Antibody substitutions at the surface of a Cohnella thioredoxin family protein

The surface covered by this antibody Fv, on a thioredoxin family protein from Cohnella, had two parts. One was a helical patch where nonpolar side chains lay among glutamates and arginines. The other was a set of neighbouring loops rich in glycine and acidic residues. All structures and binding effects described here were model predictions, and experiments might show something different.

Target sequence: MEWEGGDWERLLAELTDGDLLYVYTPLCGTCALARRMLEIAEAMMPELRIRAANLNAMPGLAQRLRIESVPCLSLPDGESGERRSLYRFGSVVELTEAIRPS

Starting antibody: VH: QVQLQESGPGLVKPSQTLSLTCSFSGFPSRVEYLSFGWIRQPSGKGLEWLAHIYSKRNIYYNPSLKSRLTISKDTSKNQVSLKITSVTAADTAVYFCARIKQLIKIVRSWGQGTLVTVSS VL: DIQMTQSTSSLSASVGDRVTITCRASQSVSDELNWYQQKPGKAVKLLIYWASILLSGVPSRFSGSGSGTDYTLTISSLQQEDFATYFCQQSNSIPWTFGQGTKLEIK

This is the structural model for those sequences.
């Protein structure tokens, strides 16, 4: 899950367009819970590919993806070709519904 | 092992419609989230970007050719297609299928190209 | 449309040489500038994107630099397999446009 292959430009170049990107910071109080929810979602949906990125190590990522806060899940949009951001991690059920295409 | 394979008619008469198909395989993610496009190269000349597509609602065309171009993606057949109407000799070129990464605006992978000649 | 100009269409060099290929845009492309390698009979390959970022798997002897309207591709020590045609391309604005190419030939 954790990205360790370089800076944020290389992350975006290596990220497959369908991959999910979880963005966090170490001092984020809710990011640990969000990470646990994503781990459960991965277990329920084995087709998911999720990468995790520490925003403090990637000073440009937020501007490039228009990330406004953490925790953030950046995911593909089936229609627009833009990535969309999910900031609310209410429940695993809500999270899997937000990830699932239909 | 990502693969892109163009298929085209070889020869097309002026004023007819040129139809191209690209078959793609070996991608690690679901193909509905992948962008594909077409780039052409006339003999001994530079490269010209024609179009790329993510979905029915996200399509980009070269403005100078837009009225003659139609691009489509069929995820059930793993194919992307291009049509060019009302062709002339100026449309003679090698046509490349391309995988586009829209997030970073690059042509990530290219097919080997297929030659299309427009001639009487 | 943004015109991309590679002022040198052909360049002769020897193995081991340092080679620089230039690319000029008719207006700023804000570092949204990519470099590709084309060899006869082979698929075109991406080398550099965003002016200076080396694609994973591309040899470290390749580098890109520049900003605004002026960009360069540098090969620090030319190898036999580097003889090819090199294209720059801007993705700042639709339509995406390419330079006409610089053919690198063995001396």
């Amino acid at each position: 899950m954790e990205w360790e292959g370089g800076d944020w430009e290389r992350l975006l170049a290596e990220l497959t367009d369908g991959d999910l990107l979880y963005v966090y910071t170490p001092l984020c109080g809710t990011c640990a819970l969000a990470r646990r929810m994503l781990e459960i979602a991965e277990a329920m949906m084995p087709e998911l590919r999720i990468r995790a990125a520490n925003l403090n190590a990637m000073p440009g990522l937020a501007q490039r993806l228009r990330i406004e806060s953490v925790p953030c899940l950046s995911l593909p949009d089936g229609e627009s070709g833009e990535r969309r951001s999910l900031y609310r991690f209410g429940s695993v059920v809500e999270l899997t519904e937000a990830i699932r295409p239909s | 092992q990502v693969q892109l394979q163009e298929s085209g008619p070889g020869l097309v008469k002026p004023s007819q419609t040129l139809s191209l198909t690209c078959s793609f395989s070996g991608f690690p993610s679901r193909v509905e989230y992948l962008s594909f496009g077409w780039i052409r190269q006339p003999s001994g000349k530079g490269l010209e970007w024609l179009a790329h597509i993510y979905s029915k609602r996200n399509i980009y065309y070269n403005p100078s050719l837009k009225s003659r171009l139609t691009i489509s993606k069929d995820t059930s057949k793993n194919q992307v297609s291009l049509k060019i109407t009302s062709v002339t000799a100026a449309d003679t070129a090698v046509y490349f299928c391309a995988r586009i990464k829209q997030l970073i605006k690059i042509v990530r992978s290219w097919g080997q190209g297929t030659l299309v000649t427009v001639s009487s | 449309d943004i015109q991309m100009t590679q002022s040198t269409s052909s360049l002769s060099a020897s193995v081991g040489d340092r080679v620089t290929i230039t690319c000029r845009a008719s207006q700023s492309v804000s570092d949204e500038l990519n470099w590709y390698q084309q060899k006869p009979g082979k698929a075109v390959k991406l080398l550099i994107y965003w002016a200076s970022i080396l694609l994973s798997g591309v040899p470290s002897r390749f580098s890109g630099s520049g900003s605004g309207t002026d960009y360069t591709l540098t090969i620090s020590s030319l190898q036999q397999e580097d003889f090819a045609t090199y294209f720059c391309q801007q993705s700042n604005s639709i339509p995406w446009t390419f330079g006409q190419g610089t053919k690198l030939e063995i001396k």

Antibody residues carry H: for the heavy chain or L: for the light chain, and target residues have no prefix. Numbering is sequential along each chain.

In the starting design, which was the first baseline, CDR-H3 and CDR-L2 covered the helical patch around L12, A13 and R64, while CDR-H2 lay along the loop from D77 to G81. Each trial was built on the baseline, the best design so far, and compared with it.

Trial 1. H:S29N+H:Y54S+H:I104E was predicted to bind far worse and was dropped. H:S29 had rested on T16, H:Y54 had lain along the loop and hydrogen-bonded to the D77 backbone, and H:I104 had packed against L12 and A13. The variant could not be placed reliably. Removing an aromatic ring and putting a charge against nonpolar residues were both plausible costs.

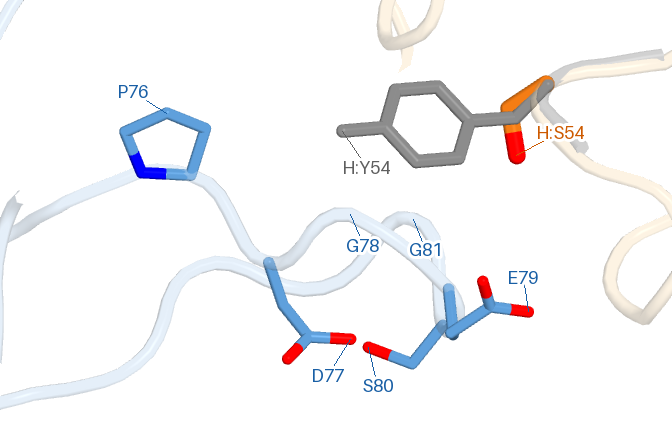
H:Y54S is overlaid on the earlier pose beside target residues P76 to G81, with the old side chain gray, the new one orange and the target blue. These views use one predicted model apiece and draw its polar contacts as dashes; the text follows the consensus of the predictions, so the two can differ.

Trial 2. With H:N58K+H:K101I, predicted affinity fell, and the baseline stood. H:N58 had hydrogen-bonded to the backbone of S80, and H:K101 to that of L12, A13 and L15. The new contacts were uncertain, but an isoleucine side chain cannot donate hydrogen bonds to the carbonyls exposed at a helix end, which may have contributed.

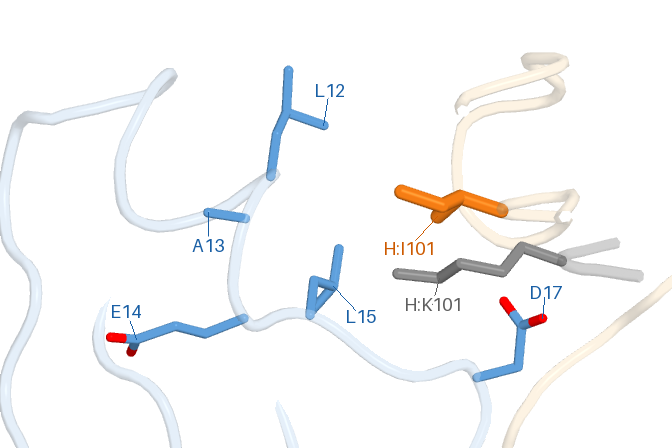
H:K101I is shown with target residues L12 to L15 and D17.

Trial 3. H:I104F+L:L54A was predicted to be severely damaging and was set aside. H:I104 had sat against L12 and A13, while L:L54 had bonded to R10 through its own backbone. Alanine could in principle keep that bond, so crowding by phenylalanine was a reasonable suspect, though there was no dependable pose to check.

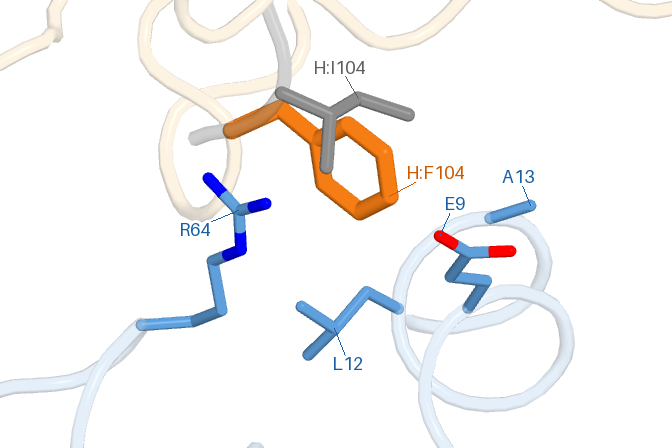
H:I104F is shown among target residues E9, L12, A13 and R64.

Trial 4. H:S55L+H:K101N+L:I53V was predicted to bind better and became the baseline. H:L55 packed against G78 in place of the serine's hydrogen bond to the E79 backbone. H:N101 kept the bonds to the L12 and L15 backbone, though not A13, suggesting that a neutral donor sufficed there. L:V53 still touched E9.

Elsewhere, CDR-H1 gained contacts with T16, D17 and P101, while H:Y54 let go of D77 and H:L103 of L12. The benefit could not be assigned to one substitution.

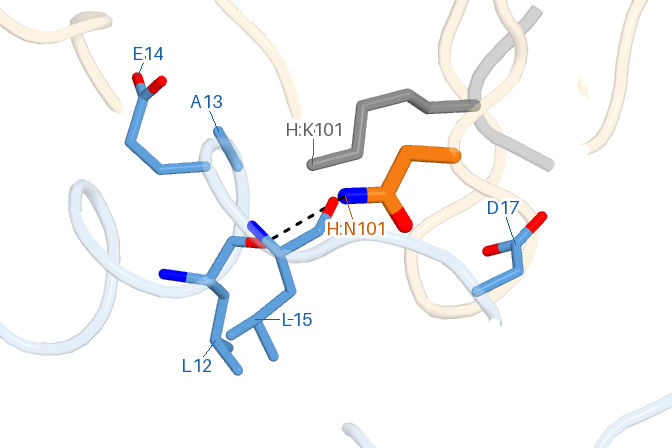
H:K101N appears beside target residues L12 to L15 and D17.

Trial 5. Under H:Y33I+H:I104Y+L:Y49K, predicted affinity fell sharply, and nothing was kept. H:Y33 had contacted G18 and P101, H:I104 had covered L12 and A13, and L:Y49 had touched A13 while bonding to the E9 backbone. No trustworthy pose emerged. Losing two tyrosines could have been costly, as could forcing a larger side chain against the helix.

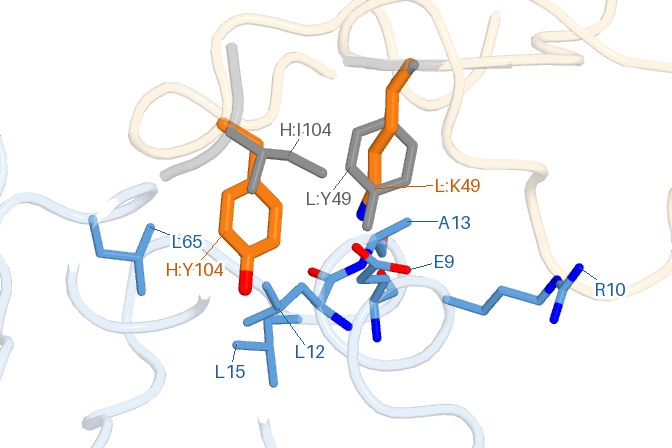
H:I104Y+L:Y49K is overlaid on the earlier pose near target residues E9, R10, L12, A13, L15 and L65.

Trial 6. H:R57Q+H:R108E+L:L55D was predicted to be highly damaging, leaving the baseline unchanged. H:R57 had formed a salt bridge with E79, and H:R108 had paired with E14 and bonded to the A13 backbone. L:L55 had only grazed R10, A13 and E14. The variant's placement was unresolved, but removing two positive charges and adding two negative ones near E14 probably turned attraction into repulsion.

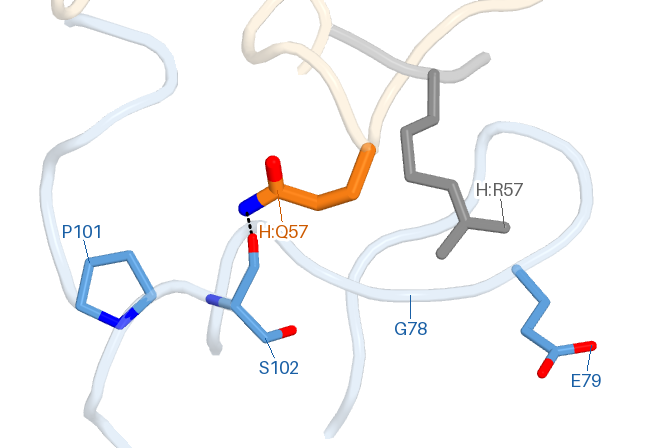
H:R57Q is drawn with target residues G78, E79, P101 and S102.

Trial 7. H:Y33I+H:N101E+H:R108H was predicted to bind much worse and was discarded. The replaced residues had held G18 and P101, the L12 and L15 backbone, and A13 and E14, respectively. Without a reliable pose, chemistry offered only clues: charged glutamate cannot donate hydrogen bonds to carbonyls, and a mostly neutral histidine would poorly replace arginine opposite E14.

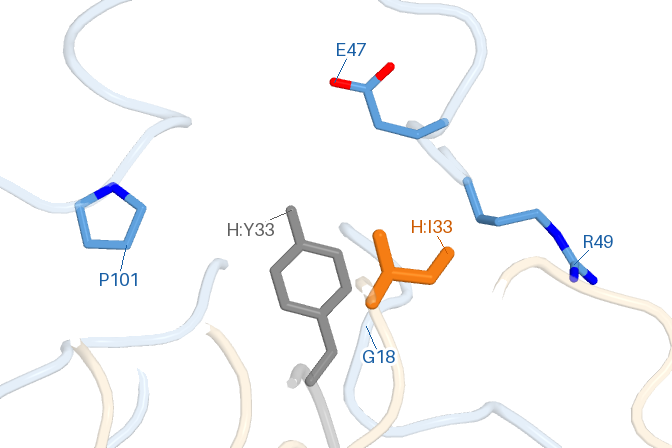
H:Y33I is shown near target residues G18, E47, R49 and P101.

Trial 8. H:N58S+L:I94N was predicted to be advantageous, and both substitutions were carried forward. H:N58 had bonded to the G78 and E79 backbone and leaned on S80 and G81, whereas the smaller H:S58 kept just the E79 bond. Neither residue at L:94 made a steady contact with the target at this stage. The contacts did not explain the gain.

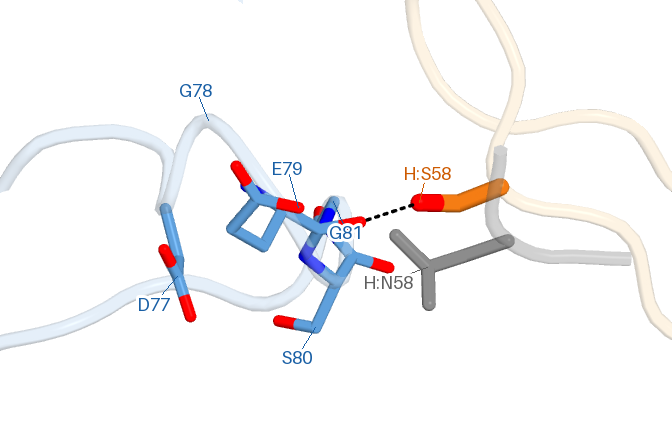
H:N58S appears alongside target residues D77 to G81.

Trial 9. Predicted affinity fell with H:I106F+L:S56T, so the baseline was retained. H:F106 packed against A13 as isoleucine had, and L:T56 hydrogen-bonded to R10 where serine had simply touched it. The cost may have been indirect, since the salt bridge from H:R108 to E14 disappeared, along with packing at T16 and L65. A new salt bridge to E79 and new H:L103 contacts with L12 and L15 apparently did not compensate.

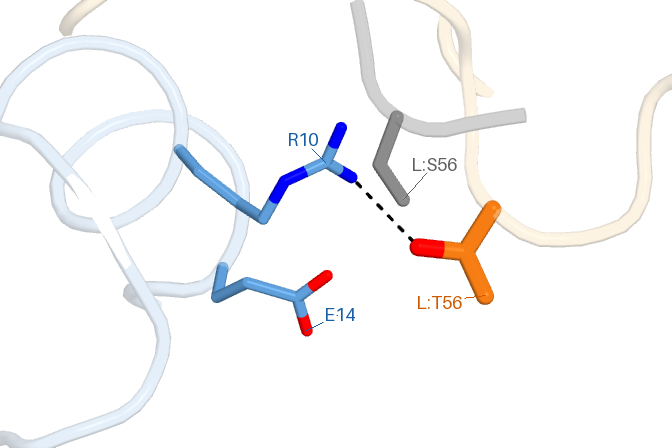
L:S56T is drawn with target residues R10 and E14.

Trial 10. H:Q102G+L:D31M+L:W50D was predicted to be tolerated, with no clear change, and was not adopted. H:G102 preserved a main-chain bond to D17, and L:M31 lost only a marginal contact with R64. L:W50 had spread over W8, L12, R64 and L65, whereas L:D50 formed a salt bridge with R64. That charge pair may have offset the lost packing, although CDR-H1 contacts also rearranged.

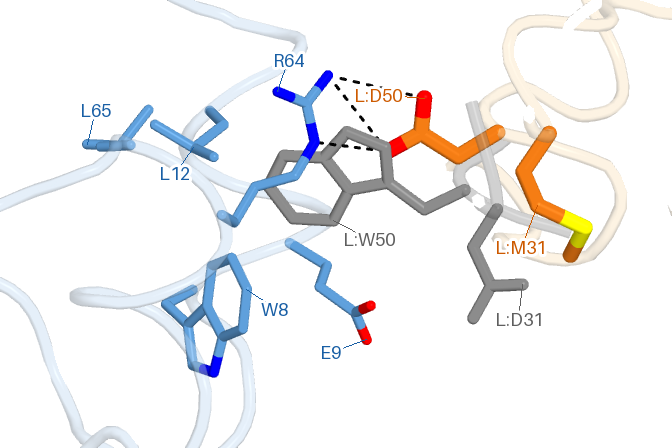
L:W50D+L:D31M is shown with target residues W8, E9, L12, R64 and L65.

Trial 11. H:R30S+L:W50Y was predicted to bind worse and was dropped. H:S30 gave up the arginine's salt bridge with E47, and L:Y50 retained only R64 among the tryptophan's partners. Tyrosine perhaps offered neither the breadth of tryptophan nor the charge of aspartate, but its effect could not be separated from that of H:R30S.

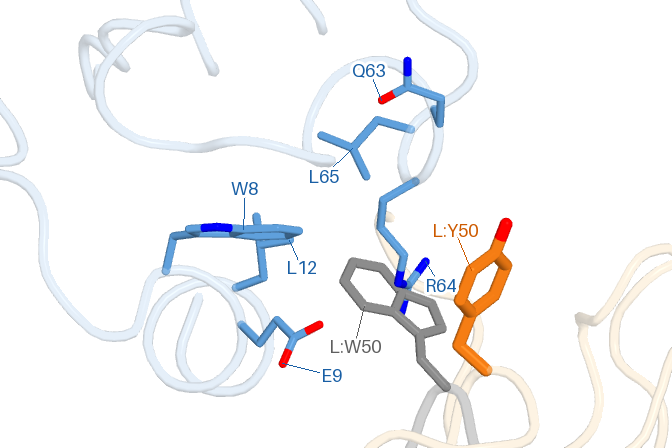
L:W50Y appears among target residues W8, E9, L12, Q63, R64 and L65.

Trial 12. H:L55S+L:D31N+L:S91N was predicted to be damaging, and the baseline stood. H:L55, which by then lay against D17, P76 and G81, gave way to a serine bonded to the E79 backbone. L:N31 lost a faint contact with R64, and L:91 had no steady partner before or after. Reduced nonpolar packing, also seen at L65 and A13, may have outweighed salt bridges gained to E79 and R64.

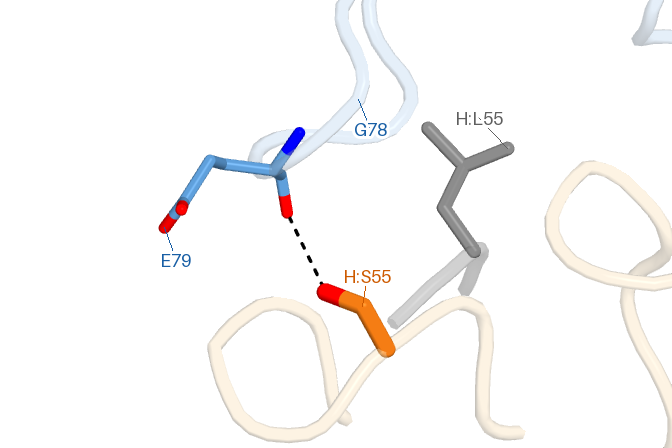
H:L55S is shown near target residues G78 and E79, with the old binder overlaid on the new pose.

Trial 13. H:P28Q+H:K56Y+H:S58K left predicted affinity about level and was not carried forward. H:Q28 lost the proline's slight contacts with T16 and R49. H:Y56 settled against G78, where lysine had only brushed P101 and S102, and H:K58 traded the E79 backbone bond for a glancing touch on S80. That bond seemed dispensable, or else the tyrosine made up for it.

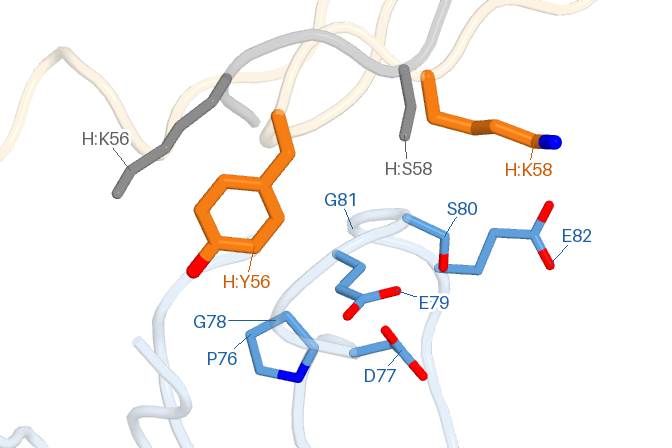
H:S58K+H:K56Y is drawn beside target residues P76 to E82.

Trial 14. With H:L55V+H:R99Y, predicted affinity rose, giving a new baseline. H:V55 merely grazed D77, giving up the leucine's packing against D17, P76 and G81. H:Y99 lightly touched L15 and T16, much as arginine had touched L15. Packing at E47 and A13 was also reduced, so the contacts offered no clear reason for the improvement.

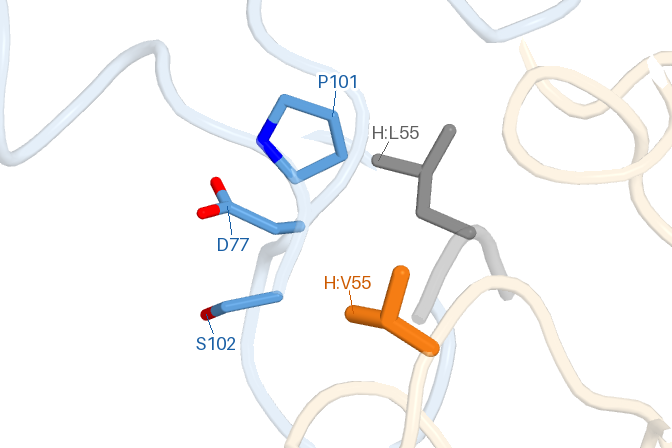
H:L55V is shown near target residues D77, P101 and S102, with the old binder overlaid on the new pose.

Trial 15. H:Y99N+L:E32W was predicted to be tolerated but brought no gain, so the baseline stayed. H:N99 lost the tyrosine's faint contacts, and L:W32 only skimmed R66, with which glutamate had formed a salt bridge. New contacts elsewhere, including a salt bridge from H:K105 to E82, may have balanced the loss.

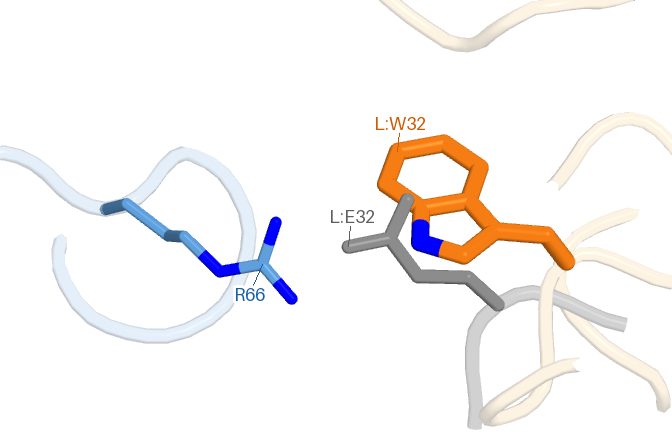
L:E32W appears next to target residue R66.

The best design overall came from trial 14 and was predicted to bind far better than the start. It carried H:S55V+H:N58S+H:R99Y+H:K101N+L:I53V+L:I94N.

Final antibody: VH: QVQLQESGPGLVKPSQTLSLTCSFSGFPSRVEYLSFGWIRQPSGKGLEWLAHIYVKRSIYYNPSLKSRLTISKDTSKNQVSLKITSVTAADTAVYFCAYINQLIKIVRSWGQGTLVTVSS VL: DIQMTQSTSSLSASVGDRVTITCRASQSVSDELNWYQQKPGKAVKLLIYWASVLLSGVPSRFSGSGSGTDYTLTISSLQQEDFATYFCQQSNSNPWTFGQGTKLEIK

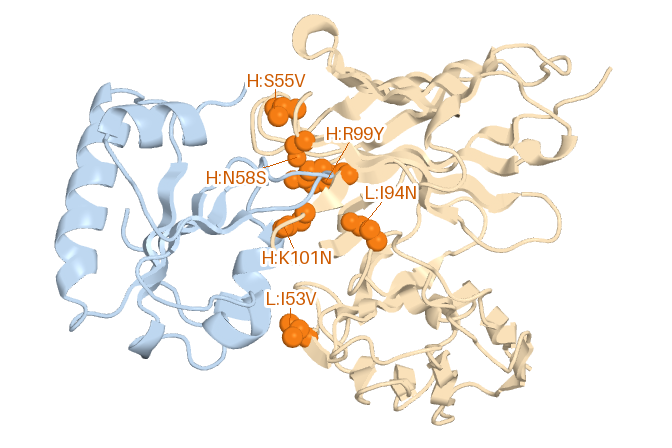
The whole final complex is shown with the target pale blue, the binder pale orange and the side chains that differ from the start as orange spheres.

On the helical patch, the predictions favored nonpolar cover, with H:I104 against L12 and A13, H:L103 against L21 and L65, and L:Y49 over A13. L:50 suited a broad tryptophan, although a variant with aspartate paired to R64 was tolerated. At the helix end, they favored a hydrogen-bond donor such as H:N101 for the L12 and L15 backbone, and a positive H:R108 opposite E14.

On the loops, the favored design placed aromatic H:Y33 and H:Y54 around G18, polar H:S35 and H:Q102 at D17, and positive H:R57 by D77. It also had an aliphatic residue at H:55 and a small polar one at H:58.

The predictions argued against charged or aromatic residues at H:104, side chains unable to donate a hydrogen bond at H:101, added negative charge near E14, and removal of the tyrosines at H:33, H:54 and L:49. Because every trial combined substitutions, each of these preferences remained an inference.